# Tuning a minibinder against an Abi family protein

The starting design is an 88-residue minibinder that lays two helices along a mostly helical surface of its target, an Abi family protein from Eubacteriales. All structures and binding effects here are computed, and none has been measured.

Target sequence: MVEVKEEKTFDEQIDILKSRGLIINDKEDAKFVLSNVNYYRFTAYLLSFKNDDGSYKEGTTFEEVYDIYRFNKEFRILLTDLLGSIEIAFRA

Starting binder sequence: SAKEWIKKLKEKAQELKARLKSFIASRRARREELEEEEEEEEDDEGDERRRRLREQREALEELEREIEPSYGEKLEVLQELIRILEEA

Binder Leu9, Leu16, Leu20, Leu78 and Leu81 cover a hydrophobic strip running from target Phe71 to Ile86. At one end, binder Trp5 rests on target Ala89. At the other, binder Arg27 and Arg30 form salt bridges with target Glu64. Every substitution is made in the best binder so far, called the incumbent.

## 1. Trp5Tyr, Leu20Val, Arg27Tyr, Leu78Trp

Would this mutant bind less well than the starting design? Yes, it is predicted to bind far less well.

The original residues cover target Phe71, Phe75, Leu79 and Ala89 and supply a salt bridge to target Glu64. The mutant has no reliable placement, and no single substitution can be blamed.

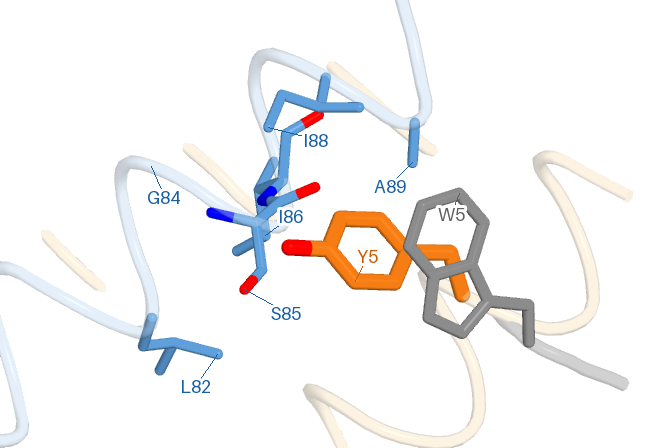
Trp5Tyr is overlaid on the earlier pose near target Ser85 and Ala89, with the old side chain gray, the new one orange and target residues blue. Each close-up shows one of several predicted models, with close polar atoms joined by dashes; the description keeps to bonds found in a majority of the models.

## 2. Ala59Trp

Does Ala59Trp improve binding, or is it a liability? It is a large predicted liability.

Binder Ala59 sits against Gly59 in a target loop. With tryptophan, no dependable pose emerges, suggesting too little room for its rings.

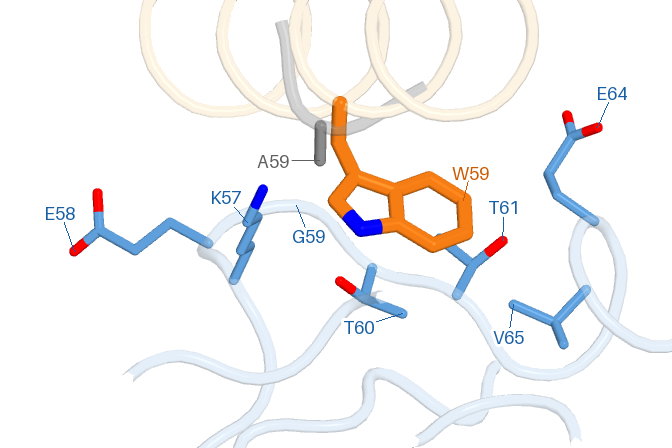
Ala59Trp is shown near target Lys57, Glu58 and Gly59.

## 3. Leu9Phe, Arg19Leu, Phe23Met, Glu55Asn

If the binder carried these substitutions, would binding get stronger? No, predicted binding stays about the same, and the starting design remains the incumbent.

The pose shifts. Binder Phe9 reaches target Leu78 and Asp81, binder Leu19 meets target Phe71, and binder Met23 trades that ring for target Asp67. Binder Asn55 removes a like-charge pairing with target Glu58, but binder Trp5 leaves target Ala89. Gains and losses may cancel.

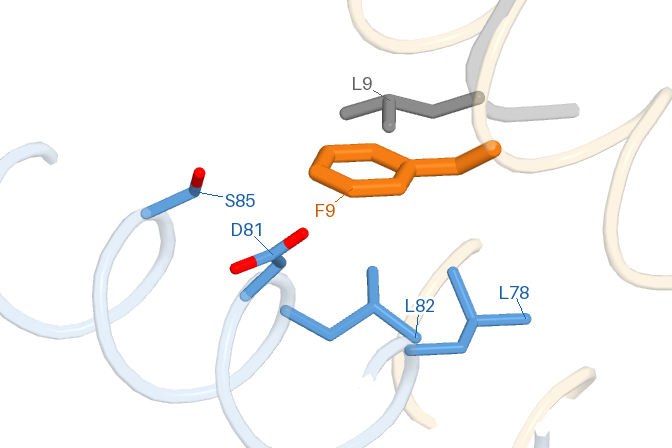
Leu9Phe is shown near target Leu78, Asp81 and Leu82, with the old binder overlaid on the new pose.

## 4. Leu9Phe

What is the net effect of Leu9Phe alone? Predicted binding improves, and this mutant becomes the incumbent.

Like leucine, phenylalanine lies against target Leu82, Ser85 and Ile86, perhaps covering them more fully. Elsewhere, binder Gln56 gains a hydrogen bond to the backbone of target Gly59, so the benefit need not be local.

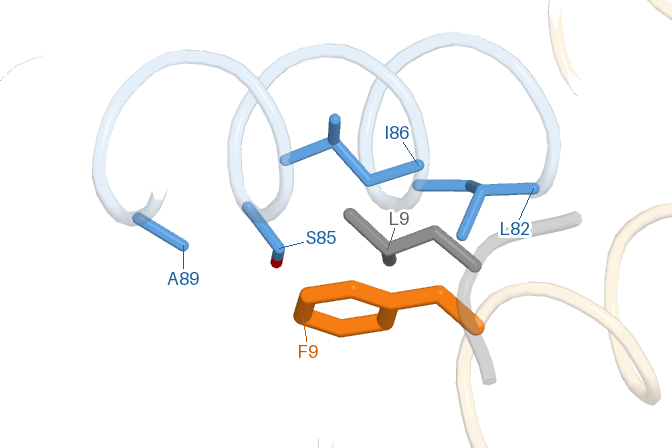
Leu9Phe is shown beside target Leu82, Ser85 and Ile86.

## 5. Phe23His, Ala59Leu, Glu64Gln, Tyr71Phe

Would this mutant bind less well than the incumbent? Yes, its computed binding is far weaker.

In the incumbent, binder Phe23 and Tyr71 touch target Phe71, binder Ala59 meets target Phe49, and binder Glu64 grazes target Ile68. The mutant's pose is uncertain. Added polarity at 23, bulk at 59 or the missing hydroxyl at 71 could each contribute.

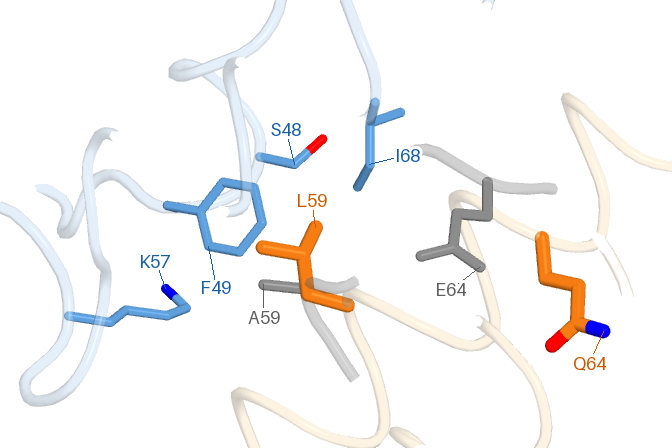
Ala59Leu and Glu64Gln are overlaid on the earlier pose near target Phe49 and Ile68.

## 6. Arg19Leu

Does Arg19Leu help or hinder? It is predicted to hinder binding severely.

Binder Arg19 only brushes target Phe71 and Leu78, yet the mutant cannot be placed reliably. The contacts do not explain this, and mutant 3 tolerates the same substitution alongside others.

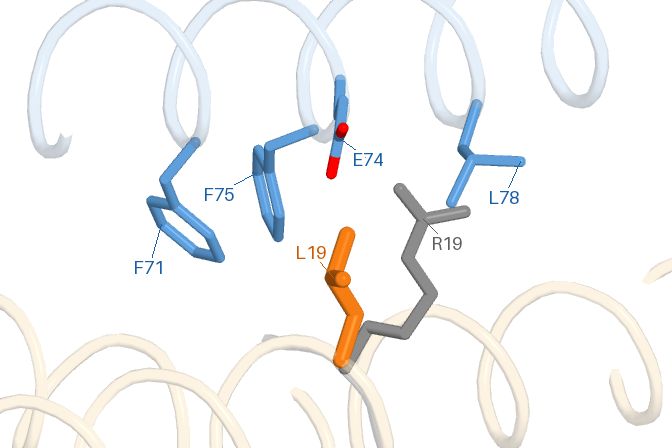
Arg19Leu is shown near target Phe71, Glu74 and Leu78.

## 7. Leu78Ala

With Leu78Ala, would binding get stronger? Yes, modelled binding strengthens, and the substitution joins Leu9Phe in the incumbent.

Binder Leu78 rests on target Leu79, whereas alanine only skims target Leu82, Leu83 and Ile86. Meanwhile, binder Phe9 reaches target Ala89 and binder Arg19 forms a salt bridge with target Glu74. A smaller side chain may let the helices settle better.

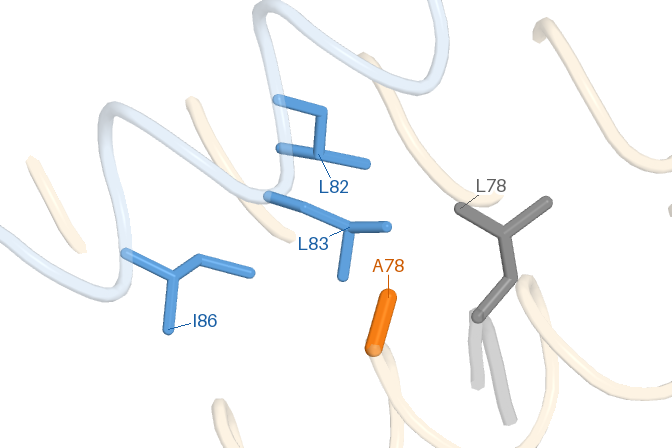
Leu78Ala is shown near target Leu82, Leu83 and Ile86, with the old binder overlaid on the new pose.

## 8. Phe9Thr, Arg27Lys, Gln56Tyr, Leu63Glu

What is the net effect of these substitutions? They bring a predicted gain, and all four are carried forward.

Binder Tyr56 gives up glutamine's hydrogen bond to target Gly59, but spreads across target Phe49, Gly59 and Thr60 and hydrogen-bonds to target Glu64. Binder Glu63 keeps leucine's packing on target Tyr45, Phe49 and Ile68 while adding a hydrogen bond to target Ser48. Both seem suited to this partly polar surface.

Binder Lys27 pairs with target Asp67 in place of Glu64, and binder Thr9 retains only target Ser85 and Ile86. This mutant alone cannot apportion the credit.

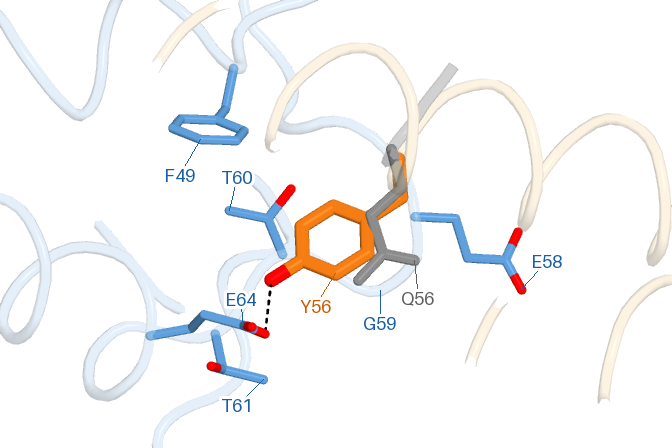
Gln56Tyr is shown beside target Phe49, Gly59, Thr60 and Glu64.

## 9. Leu16Ile, Leu20Val, Leu60Pro, Leu75Phe

Would this mutant bind less well than the incumbent? Yes, far less well, according to the prediction.

Binder Leu16, Leu20 and Leu75 gather around target Phe75, while binder Leu60 touches target Phe49 and Glu64. No trustworthy pose remains. Proline disrupts helices, and isoleucine and valine favor them less than leucine does, so the binder's fold may suffer.

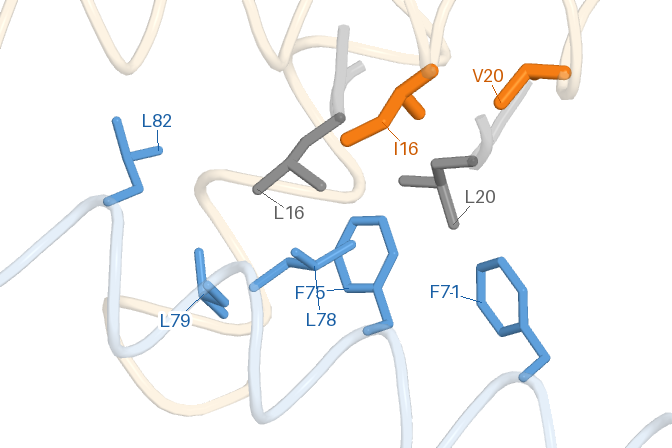
Leu16Ile and Leu20Val are overlaid on the earlier pose near target Phe71, Phe75 and Leu78.

## 10. Tyr71Trp

Is Tyr71Trp an improvement or a liability? It is a major computed liability.

Binder Tyr71 lies against target Phe71 and Phe75 and hydrogen-bonds to target Asn72 and Arg76. Tryptophan reaches target Leu79 but loses target Phe71 and the hydrogen bonds to target Arg76 and the Asn72 backbone. Binder Arg30 and Tyr56 also lose their bonds to target Glu64, suggesting that the larger ring disturbs the wider fit.

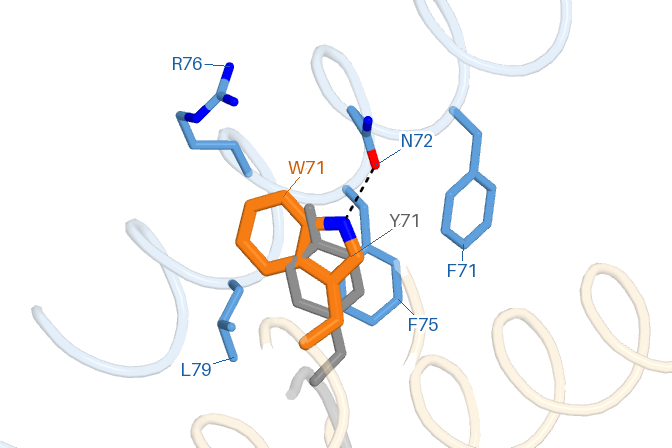
Tyr71Trp is shown among target Phe71, Asn72, Phe75 and Arg76.

## 11. Ala13Asp, Leu20Arg, Phe23Tyr, Glu64Asp

Would these substitutions strengthen binding? No, it is expected to weaken sharply.

Binder Ala13, Leu20, Phe23 and Glu64 all meet hydrophobic residues, among them target Leu82, Phe71 and Ile68. The mutant's placement is unresolved, but burying new charges at 13 and 20 is a plausible cost.

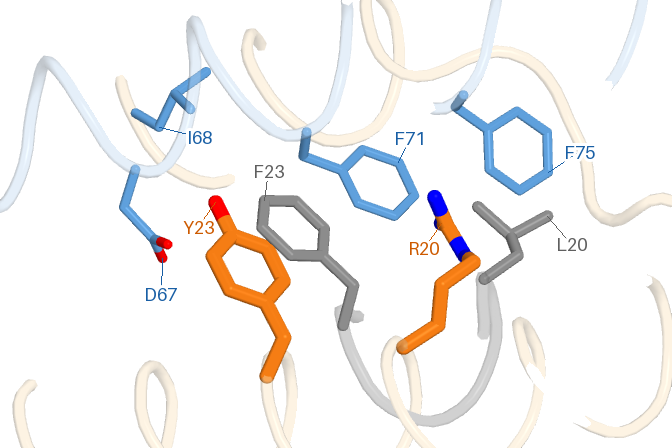
Phe23Tyr and Leu20Arg are overlaid on the earlier pose near target Phe71 and Phe75.

## 12. Glu64Leu, Leu75Met, Ala78Met, Leu85Trp

What does this set do to binding overall? It produces a large predicted loss.

Binder Glu64 touches target Ile68, binder Leu75 meets target Phe75, and binder Leu85 covers target Ala89 and Phe90. Extra bulk at 78 and 85 may crowd the interface, though there is no credible pose to confirm it.

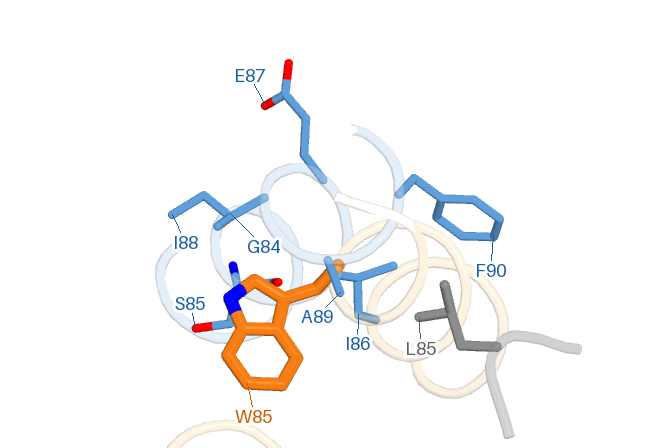
Leu85Trp is overlaid on the earlier pose near target Ile86, Ala89 and Phe90.

## 13. Ala59Trp

Would the present incumbent bind less well with Ala59Trp? Yes, modelled binding is much weaker.

Binder Ala59 now touches target Phe49 and Lys57, and tryptophan keeps only the former. Far away, binder Trp5 loses its hydrogen bond to target Ser85. As in mutant 2, the ring may be too large for this spot.

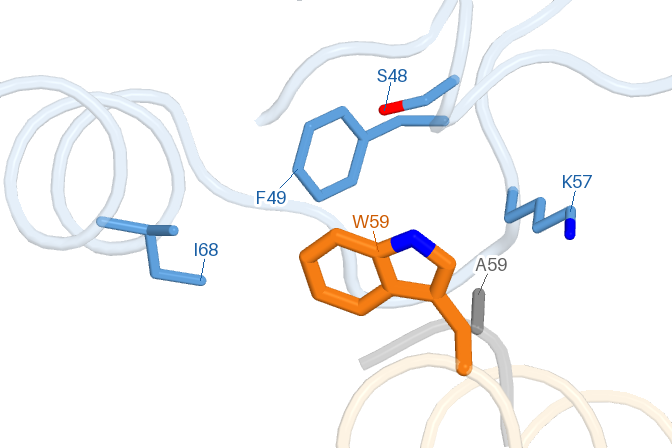
Ala59Trp is shown near target Ser48, Phe49 and Lys57.

## 14. Thr9Phe

Does Thr9Phe improve binding, or is it a liability? Neither: it is predicted to be about neutral, so threonine stays.

Phenylalanine regains target Leu82 and Ala89, but binder Trp5 loses its hold on target Ser85 and Ile88. These neighboring binder positions appear to trade off.

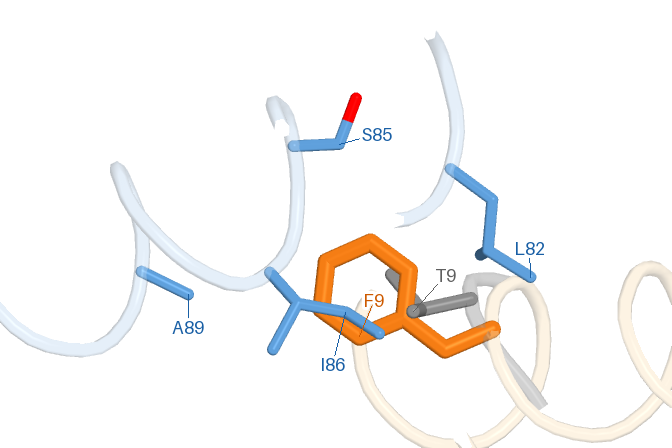
Thr9Phe is shown beside target Leu82, Ser85, Ile86 and Ala89.

## 15. Phe23Ile, Ala78Phe, Leu81Met, Leu85Met

Would the binder hold more tightly with these substitutions? No, predicted binding falls steeply.

Binder Phe23 contacts target Phe71, and binder Leu81 and Leu85 share target Phe90. The new contacts cannot be assigned with confidence. Phenylalanine may undo the benefit of a small residue at 78, but its effect is not isolated.

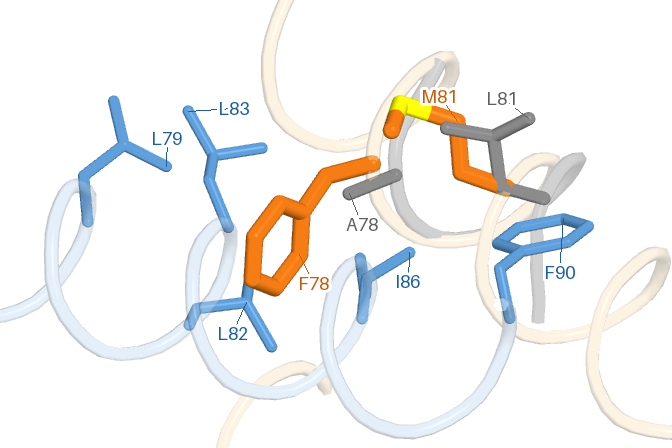
Ala78Phe and Leu81Met are overlaid on the earlier pose near target Leu83, Ile86 and Phe90.

## 16. Ile6Val

What is the net effect of Ile6Val? Computed binding is essentially unchanged, and the incumbent stands.

Binder Ile6 only grazes target Ala89, and valine makes no consistent contact. Although neighboring binder Trp5 rearranges its contacts, position 6 seems peripheral.

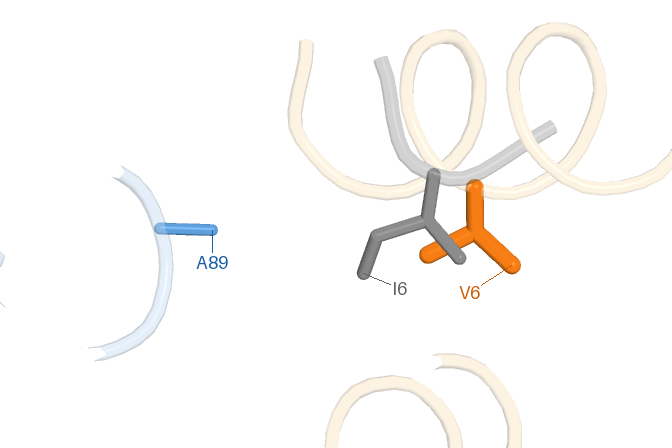
Ile6Val is shown near target Ala89.

## 17. Arg30Asp, Ala59Ser, Glu63Gly, Ile82Val

Would this mutant bind less well than the incumbent? Yes, the prediction is far worse.

No convincing pose is found. Aspartate puts a negative charge where binder Arg30 pairs with target Glu64, and glycine removes the side chain that meets target Tyr45, Ser48 and Phe49. Either could hurt, as could the subtler substitutions facing target Lys57 and Ile86.

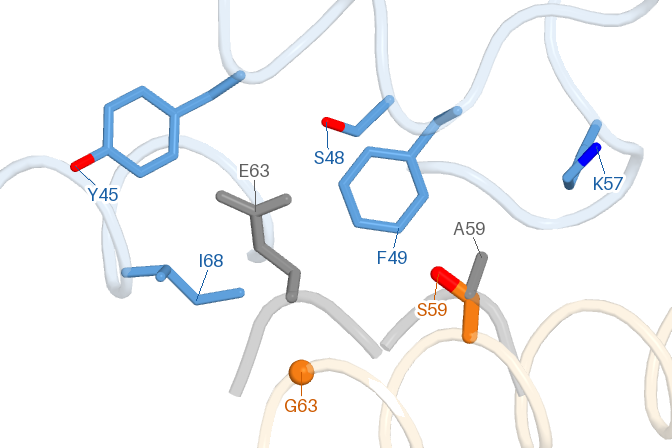
Glu63Gly and Ala59Ser are overlaid on the earlier pose near target Tyr45, Ser48 and Phe49.

## 18. Tyr56Gln

Does Tyr56Gln help or hurt? It is predicted to hurt binding greatly, so tyrosine stays.

Glutamine still touches target Gly59 but loses target Phe49, Thr60 and the hydrogen bond to target Glu64. Binder Arg30 loses its salt bridge to that glutamate, although binder Lys27 gains one. This single reversal supports an important role for binder Tyr56 in mutant 8.

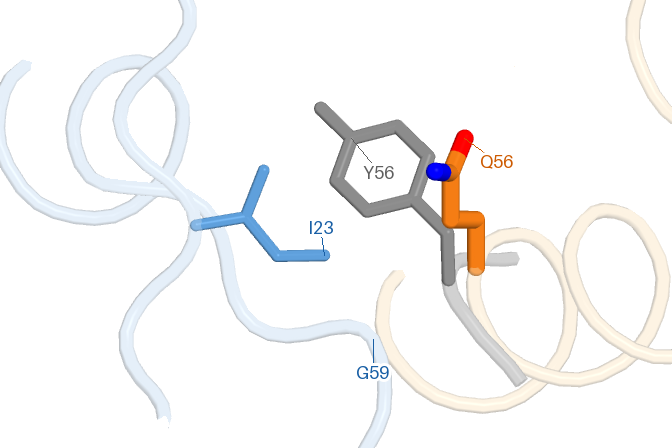
Tyr56Gln is shown near target Ile23 and Gly59, with the old binder overlaid on the new pose.

## The resulting design

Mutant 8 is the best overall, with far better predicted binding than the start. It carries Leu9Thr, Arg27Lys, Gln56Tyr, Leu63Glu and Leu78Ala.

Final binder sequence: SAKEWIKKTKEKAQELKARLKSFIASKRARREELEEEEEEEEDDEGDERRRRLREYREALEEEEREIEPSYGEKLEVAQELIRILEEA

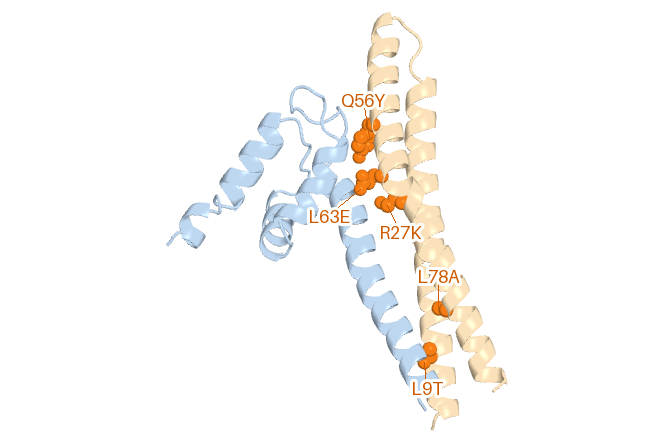
The final complex is shown with the target pale blue, the binder pale orange and side chains that differ from the start as orange spheres.

## What this target wants

The predictions favor hydrophobic cover from target Phe71 to Phe90, supplied by binder Trp5, Leu16, Leu20, Phe23, Leu75, Leu81 and Leu85, though none of these is tested alone. Single substitutions support tyrosine at binder positions 56 and 71, where it combines packing with hydrogen bonding, and alanine at 59 and 78. Binder position 9 accepts threonine or phenylalanine.

At the polar end, the favored design sets binder Lys27 and Arg30 against target Asp67 and Glu64, and binder Glu63 against target Ser48. In the binder, the predictions argue against bulk at 59 or 78, tryptophan at 71, and Arg19Leu on its own. Less directly, they discourage new charges on the hydrophobic strip and helix-breaking residues at the interface.